# A minibinder against a DUF2591 domain-containing protein from Bacillales

Target sequence: MKTPNYHDFYPKELIAIGVDDLITLKESDTYNPYSPSTHWLIAVEGVQLPQPKIYYHWKVSVYPANSEGDFNWQKPYYCSAPMKLIDHAITLASSLAASSIKDELTSAALLEKIS

Starting binder: GLSIYFLDDDDVDEDDDDENGRFLLLVDIRPSSDGTHWNVNILAINKNSGEPLAATFTFKSRSIALRALNRVRVRVQ

Every structure and binding outcome described here is computed rather than measured.

## Asp18Ala/Leu26Val/Leu43Phe

Asp18Ala/Leu26Val/Leu43Phe is predicted to leave the binder holding the target less tightly than the starting design does. That design remains the template, the best so far, on which each variant is built and against which it is judged.

The binder's Ala18 cannot keep the aspartate's salt bridge to target Lys53. In the binder's second strand, Val26 gives up the leucine's contacts with target Tyr6, Ala43 and Glu45 for Phe9 and Tyr10. In the third strand, Phe43 keeps target Phe9 but trades Tyr6 for Asp8, a poor partner for a nonpolar ring. Any of these could contribute.

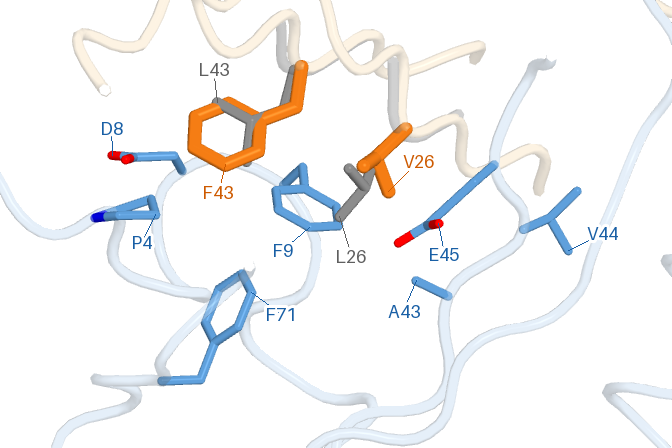
Leu26Val and Leu43Phe near target Phe9, Ala43 and Glu45, with old side chains gray, new ones orange and target residues blue. Only one of the repeated predictions is pictured each time, with dashes for its possible hydrogen bonds; the text counts only contacts that most of the models share.

## Val27Ala/Val72Ala

The binder is altered by Val27Ala/Val72Ala. Its predicted grip is about the same, and the template stays.

Ala27 loses the valine's packing against target Val44 and Trp58, and Ala72 no longer rests against target Tyr56. Both keep their backbone hydrogen bonds, to Val44 and Tyr56 respectively, which suggests that the main chain does much of the work here.

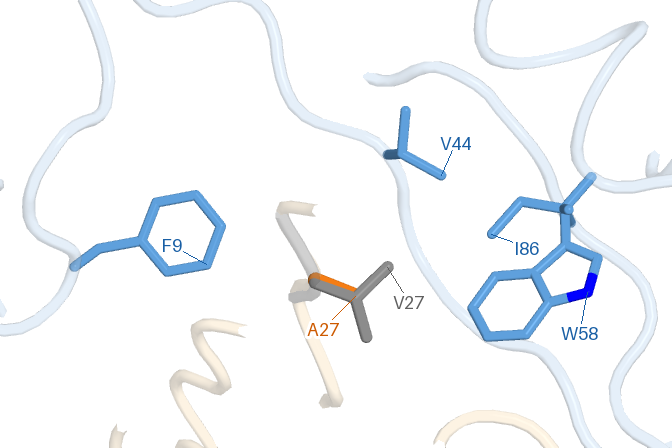
Val27Ala with target Val44, Trp58 and Ile86.

## Asn20Lys/Gly50His

The predicted effect of Asn20Lys/Gly50His is that binding gets neither stronger nor weaker, so neither edit is kept.

In a binder loop, Lys20 lies against target Gln48, which the asparagine only grazes. In the fourth strand, His50 reaches target Met1 and Trp73, where glycine makes only glancing contacts. The added contact brings no evident gain.

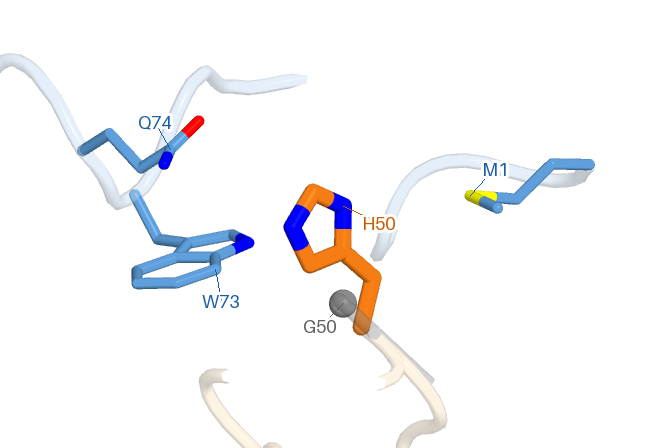
Gly50His with target Met1, Trp73 and Gln74.

## Asn20Leu/Leu24Gln/Lys47Arg

Asn20Leu/Leu24Gln/Lys47Arg is expected to leave the binder binding more tightly, and this variant becomes the template.

In the binder's second strand, Leu24 merely packs against target Glu45 and Trp73. Gln24 instead forms hydrogen bonds with Glu45, Tyr63 and the backbone of Trp73; an amide, able to both donate and accept, suits these polar partners. Leu20 finds the ring of target Tyr56, and Arg47 lies against Trp73 as the lysine does. Binder Asp28 also gains a salt bridge to target Lys12. The glutamine is an attractive explanation, but it is not tested alone.

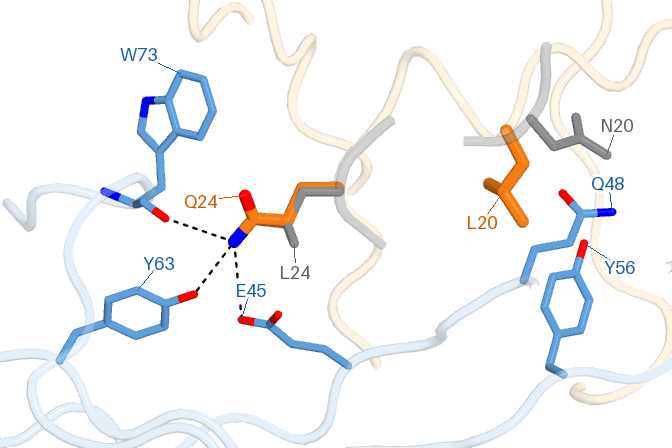
Leu24Gln and Asn20Leu with target Glu45, Tyr56, Tyr63 and Trp73.

## Asp15Asn/Leu66Phe/Leu69Lys

With Asp15Asn/Leu66Phe/Leu69Lys, the predicted grip is greatly loosened, and the variant is discarded.

No reliable bound arrangement emerges, so only the old contacts offer clues. Binder Asp15 has no lasting partner on the target. In the binder's helix, Leu66 brushes target Ile86 and Asp87, while Leu69 packs against Trp58. A charge at this nonpolar contact, with extra bulk one turn away, plausibly disturbs the helix's fit.

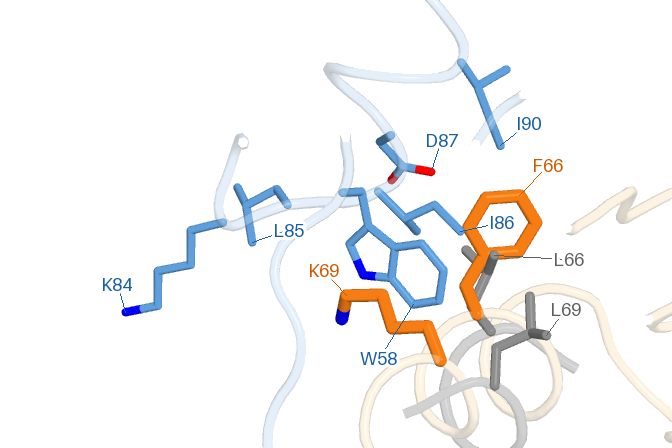
Leu69Lys and Leu66Phe with target Trp58, Ile86 and Asp87.

## Leu43Gln/Asn48Ala

The predicted effect of Leu43Gln/Asn48Ala is that binding gets weaker, and the template stands.

Binder Leu43 sits against three target rings, Tyr6, Phe9 and Tyr10, whereas polar Gln43 retains only Phe9. Ala48, in a loop, just brushes target Met1. The binder shifts, and its Gln24 loses the hydrogen bonds to target Tyr63 and Trp73. The aromatic patch appears to prefer a hydrocarbon partner.

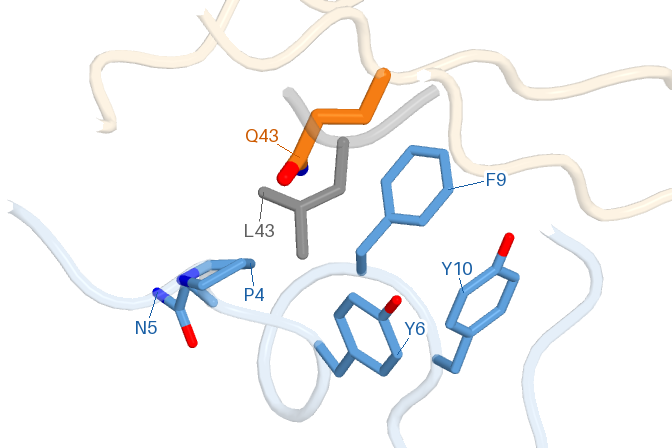
Leu43Gln with target Tyr6, Phe9 and Tyr10.

## Asp18Ser/Arg30Leu

As modelled, Asp18Ser/Arg30Leu leaves the binder binding about as tightly as before. The template is unchanged.

In this template, binder Asp18 has no persistent target contact, and serine makes none either. Arg30 and Leu30 both skim target Pro11 and Lys12. Removing a positive charge near a lysine might seem helpful, but the two are probably too loosely associated for it to matter.

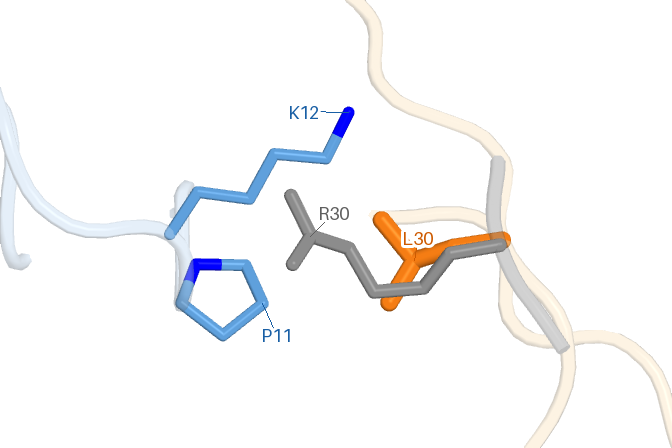
Arg30Leu with target Pro11 and Lys12.

## Leu26Ile/Ala54Glu

The binder is altered by Leu26Ile/Ala54Glu. Its modelled grip is thereby much loosened, and both edits are dropped.

Binder Leu26 spans target Tyr10, Ala43 and Glu45; isoleucine, which branches closer to the backbone, keeps only Glu45. In the fourth strand, Glu54 still meets target Phe9, but places a carboxylate where a methyl group lay against the ring. The binder moves, and its Gln24 loses the bonds to target Tyr63 and Trp73. Shape, charge or both may be responsible.

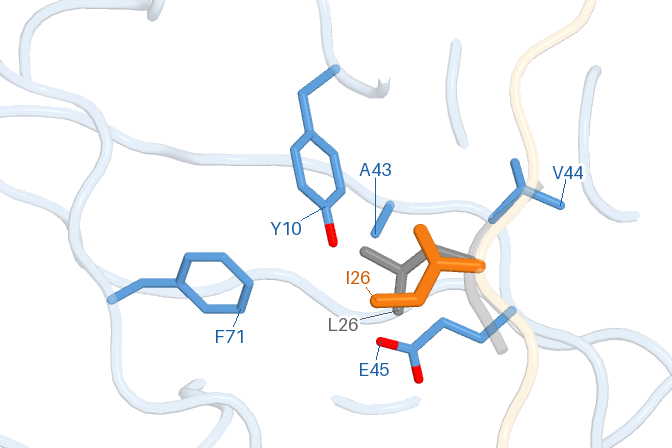
Leu26Ile with target Tyr10, Ala43 and Glu45.

## Leu20Gln/Leu43Gln

Leu20Gln/Leu43Gln is predicted to weaken binding, and it is not carried forward.

Binder residue 20 exchanges packing on target Tyr56 for a backbone hydrogen bond to it. Gln43 again holds Phe9 but loses Tyr6 and Tyr10, and binder Gln24 again parts from target Tyr63 and Trp73. The same pattern with a different companion edit points toward Leu43Gln as the cause.

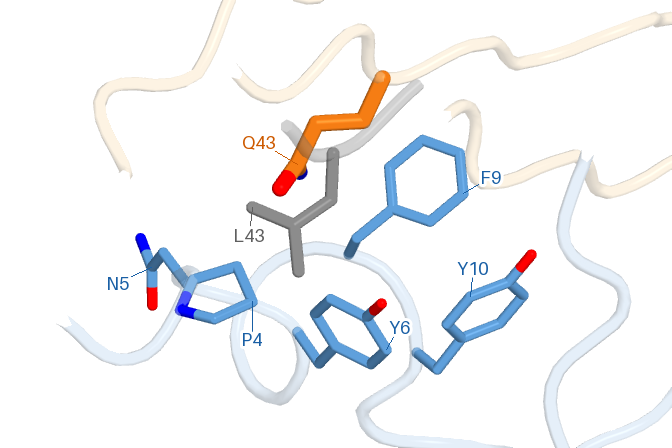
Leu43Gln beside target Pro4, Tyr6, Phe9 and Tyr10.

## Gln24Ile/Val27Ile/Arg62Tyr

Gln24Ile/Val27Ile/Arg62Tyr is expected to leave the binder binding far less tightly. The template is retained.

Ile24 packs against target Glu45 and Trp73 but cannot reproduce the amide's hydrogen bonds. Ile27 keeps its backbone pairing with target Val44 and its contact with Trp58, yet loses the packing on Val44 and a backbone bond to Tyr10. In the helix, Tyr62 gives up the arginine's salt bridge to target Asp87 and only grazes Ile90. Polar links fail at all three sites, so their shares cannot be separated.

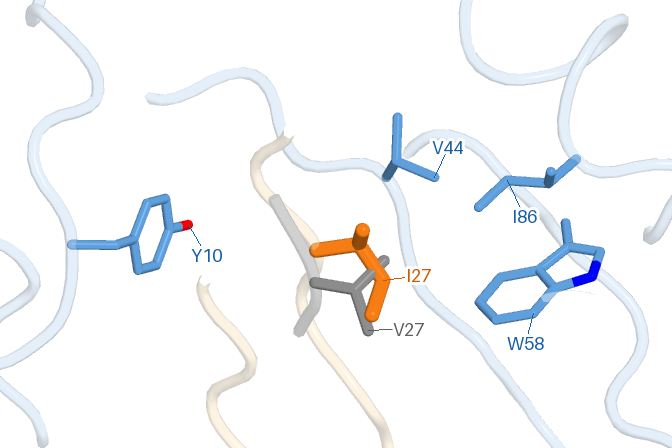
Val27Ile with target Tyr10, Val44 and Trp58.

## Arg47Asn/Leu66Phe

Under Arg47Asn/Leu66Phe, the computed grip is loosened, and the variant is set aside.

The binder's short Asn47 hardly reaches target Trp73, on which arginine rests. Phe66 makes fuller contact than leucine, meeting target Ile86, Asp87 and Ile90, but the binder shifts and its Arg62 loses the salt bridge to Asp87. The ring may gain its contacts by displacing its neighbors, which would also fit the earlier Phe66 variant.

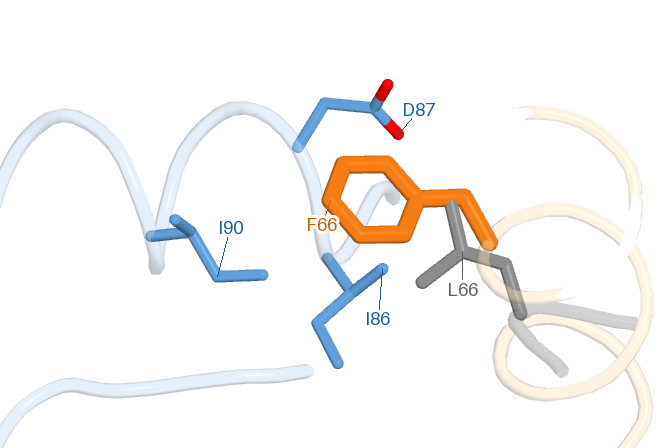
Leu66Phe with target Ile86, Asp87 and Ile90.

## Leu20Ser/Asp28Gly

The expected effect of Leu20Ser/Asp28Gly is that binding stays much as it is, and so does the template.

Binder Ser20 remains against target Tyr56 and adds a backbone hydrogen bond to it. Gly28 forfeits the packing on target Tyr10 and the salt bridge to Lys12, but pairs with the backbone of Phe9. Elsewhere, binder Gln24 and Arg47 lose their links to target Trp73, while binder Asn70 bonds to Trp58. Gains and losses may cancel.

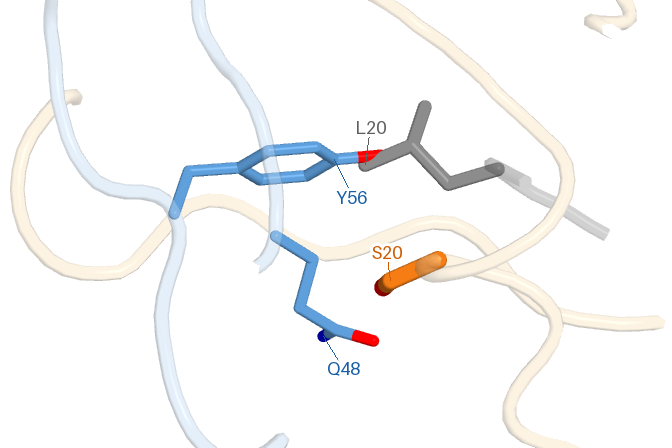
Leu20Ser with target Gln48 and Tyr56.

## Asn39Leu/Asn70Gln

Asn39Leu/Asn70Gln is predicted to leave the binder binding more tightly. Both edits pass into the new template.

In the binder's helix, Asn70 only skims target Ile54, Tyr56 and Trp58. One methylene longer, Gln70 lies against Tyr55 and Tyr56 and forms a hydrogen bond with the backbone of Tyr56. Binder Arg73 also settles against target Ile54. Residue 39, in the third strand, has no lasting target contact in either form. The glutamine's reach is thus the more evident explanation, though Leu39 could act through the binder's fold.

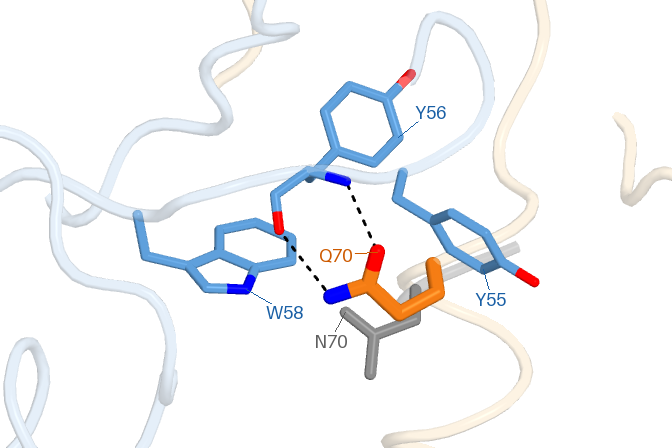
Asn70Gln with target Tyr55, Tyr56 and Trp58.

## Leu25Asn/Ala54Lys/Arg73Pro

The binder is altered by Leu25Asn/Ala54Lys/Arg73Pro. Its predicted grip is thereby severely loosened, and the template stays.

The complex cannot be modelled with confidence. In the template, binder Leu25 pairs with the backbone of target Gly46 and packs on Tyr56, Ala54 meets Phe9, and Arg73 lies against Ile54. The edits put polar or charged groups at two aromatic contacts and a proline, which lacks a backbone NH, in the fifth strand. Each is a plausible liability.

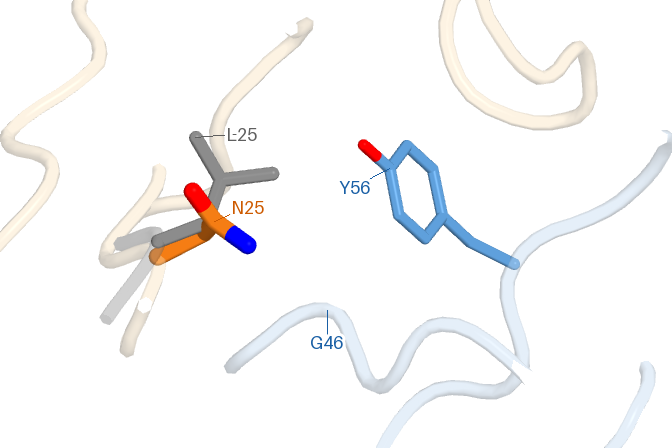
Leu25Asn with target Gly46 and Tyr56.

## Glu51Arg/Pro52Ser

The computed effect of Glu51Arg/Pro52Ser is that binding gets weaker, so neither edit is adopted.

In the binder's fourth strand, Pro52 nestles against target Pro4, Tyr6 and Phe9, while serine retains only Pro4. Proline rings pack well against aromatic faces, and losing this fit may explain the result. Arg51 merely brushes target Met1, where the glutamate has no regular partner.

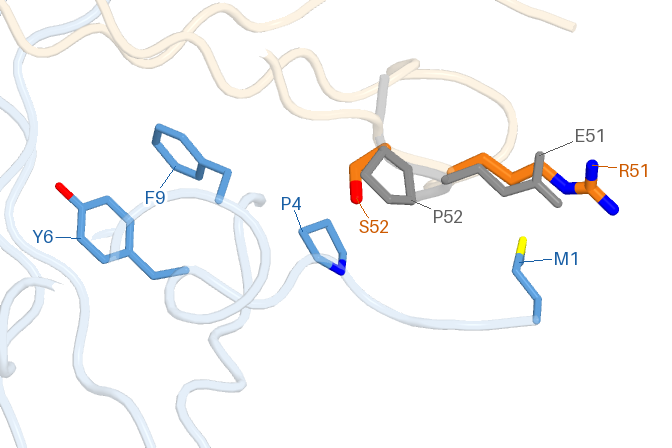
Pro52Ser and Glu51Arg with target Met1, Pro4, Tyr6 and Phe9.

## Leu26Pro/Asn41Asp/Gly50Leu

As modelled, Leu26Pro/Asn41Asp/Gly50Leu leaves the binder binding less tightly, and the template holds.

Pro26 abandons target Tyr10, Ala43 and Glu45 for Tyr6, and neighboring binder Val27 loses its backbone bond to Tyr10. Leu50 reaches target Met1 and Trp73 but lacks the glycine's backbone bond to Tyr6. Asp41, in the third strand, gains contact with Tyr10. The new packing apparently fails to repay what is lost along the strands.

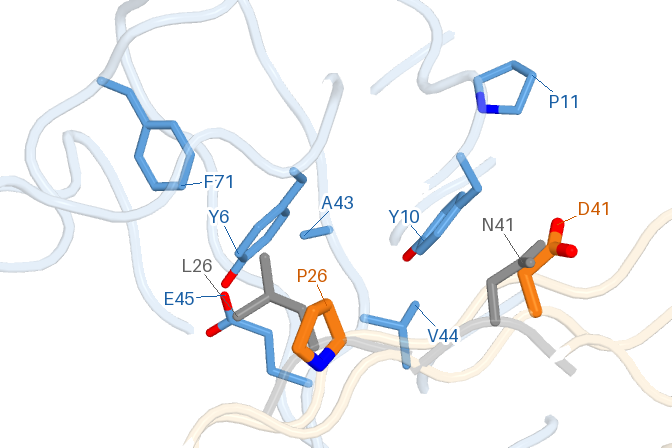
Leu26Pro and Asn41Asp with target Tyr6, Tyr10, Ala43 and Glu45.

## Gln24Phe/Leu25Tyr/Asp28Glu

With Gln24Phe/Leu25Tyr/Asp28Glu, the expected grip is loosened, and the edits are not kept.

Binder Tyr25 preserves the contacts with target Gly46 and Tyr56, and Glu28 preserves those with Tyr10 and Lys12. Phe24 touches the same target residues as glutamine, Glu45, Tyr63 and Trp73, but forms no hydrogen bonds with them. Together with the Ile24 variant, this suggests that the site rewards polar pairing more than bulk.

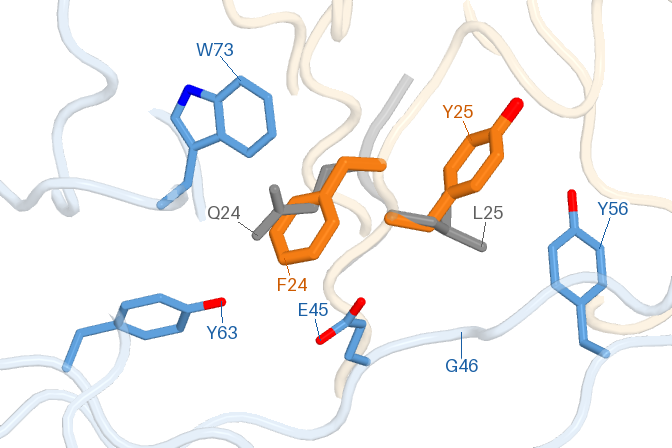
Gln24Phe and Leu25Tyr with target Glu45, Tyr56, Tyr63 and Trp73.

## Asn41His/Leu43Phe/Gln70Leu

Asn41His/Leu43Phe/Gln70Leu is predicted to make binding weaker, and the template remains.

Binder His41 gains target Tyr10. Phe43 loses that residue while keeping Tyr6 and Phe9 and adding Pro4 and Phe71. Leu70 cannot form the glutamine's hydrogen bond to the target Tyr56 backbone and only grazes the surrounding residues. That loss is a reasonable suspect, although Phe43 also appears in an earlier variant predicted to bind less well.

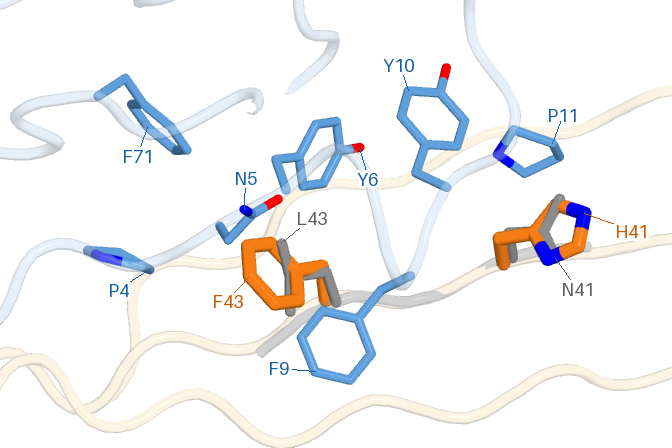
Leu43Phe and Asn41His with target Tyr6, Phe9, Tyr10 and Phe71.

## The resulting design

The best design carries Asn20Leu/Leu24Gln/Asn39Leu/Lys47Arg/Asn70Gln. It is predicted to bind far better than the starting design, with a confidently modelled interface.

Final binder: GLSIYFLDDDDVDEDDDDELGRFQLLVDIRPSSDGTHWLVNILAINRNSGEPLAATFTFKSRSIALRALQRVRVRVQ

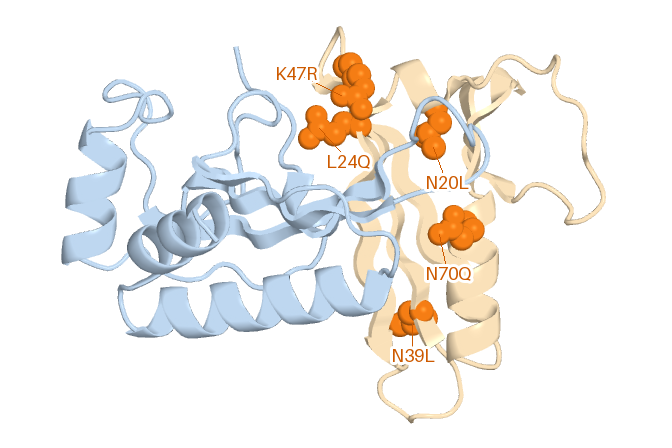
The whole final complex, with the target pale blue, the binder pale orange and side chains that differ from the start as orange spheres.

## What the target wants from a binder

The predictions favor a binder strand whose residues 25 and 27 pair with the backbone of target Gly46 and Val44, flanked by well-fitted nonpolar side chains. Binder Leu26, Leu43, Pro52 and Ala54 cover the target surface around Tyr6, Phe9, Tyr10 and Ala43, while Leu25 and Leu69 meet target Tyr56 and Trp58.

Polar groups are favored where they reach definite partners: binder Gln24 at target Glu45, Tyr63 and Trp73, Gln70 at the Tyr56 backbone, and Arg62 opposite Asp87. Binder positions 18, 20, 28 and 30 appear more tolerant, as do alanines at 27 and 72 in the starting design.

Because the edits come in groups, the warnings are inferences. The predictions disfavor nonpolar replacements for the binder's two interface glutamines, valine, isoleucine or proline at 26, glutamine or phenylalanine at 43, serine at 52, charges at 54 or 69, and phenylalanine at 66. Extra contact appears to help little unless it preserves the fit and hydrogen bonding around it.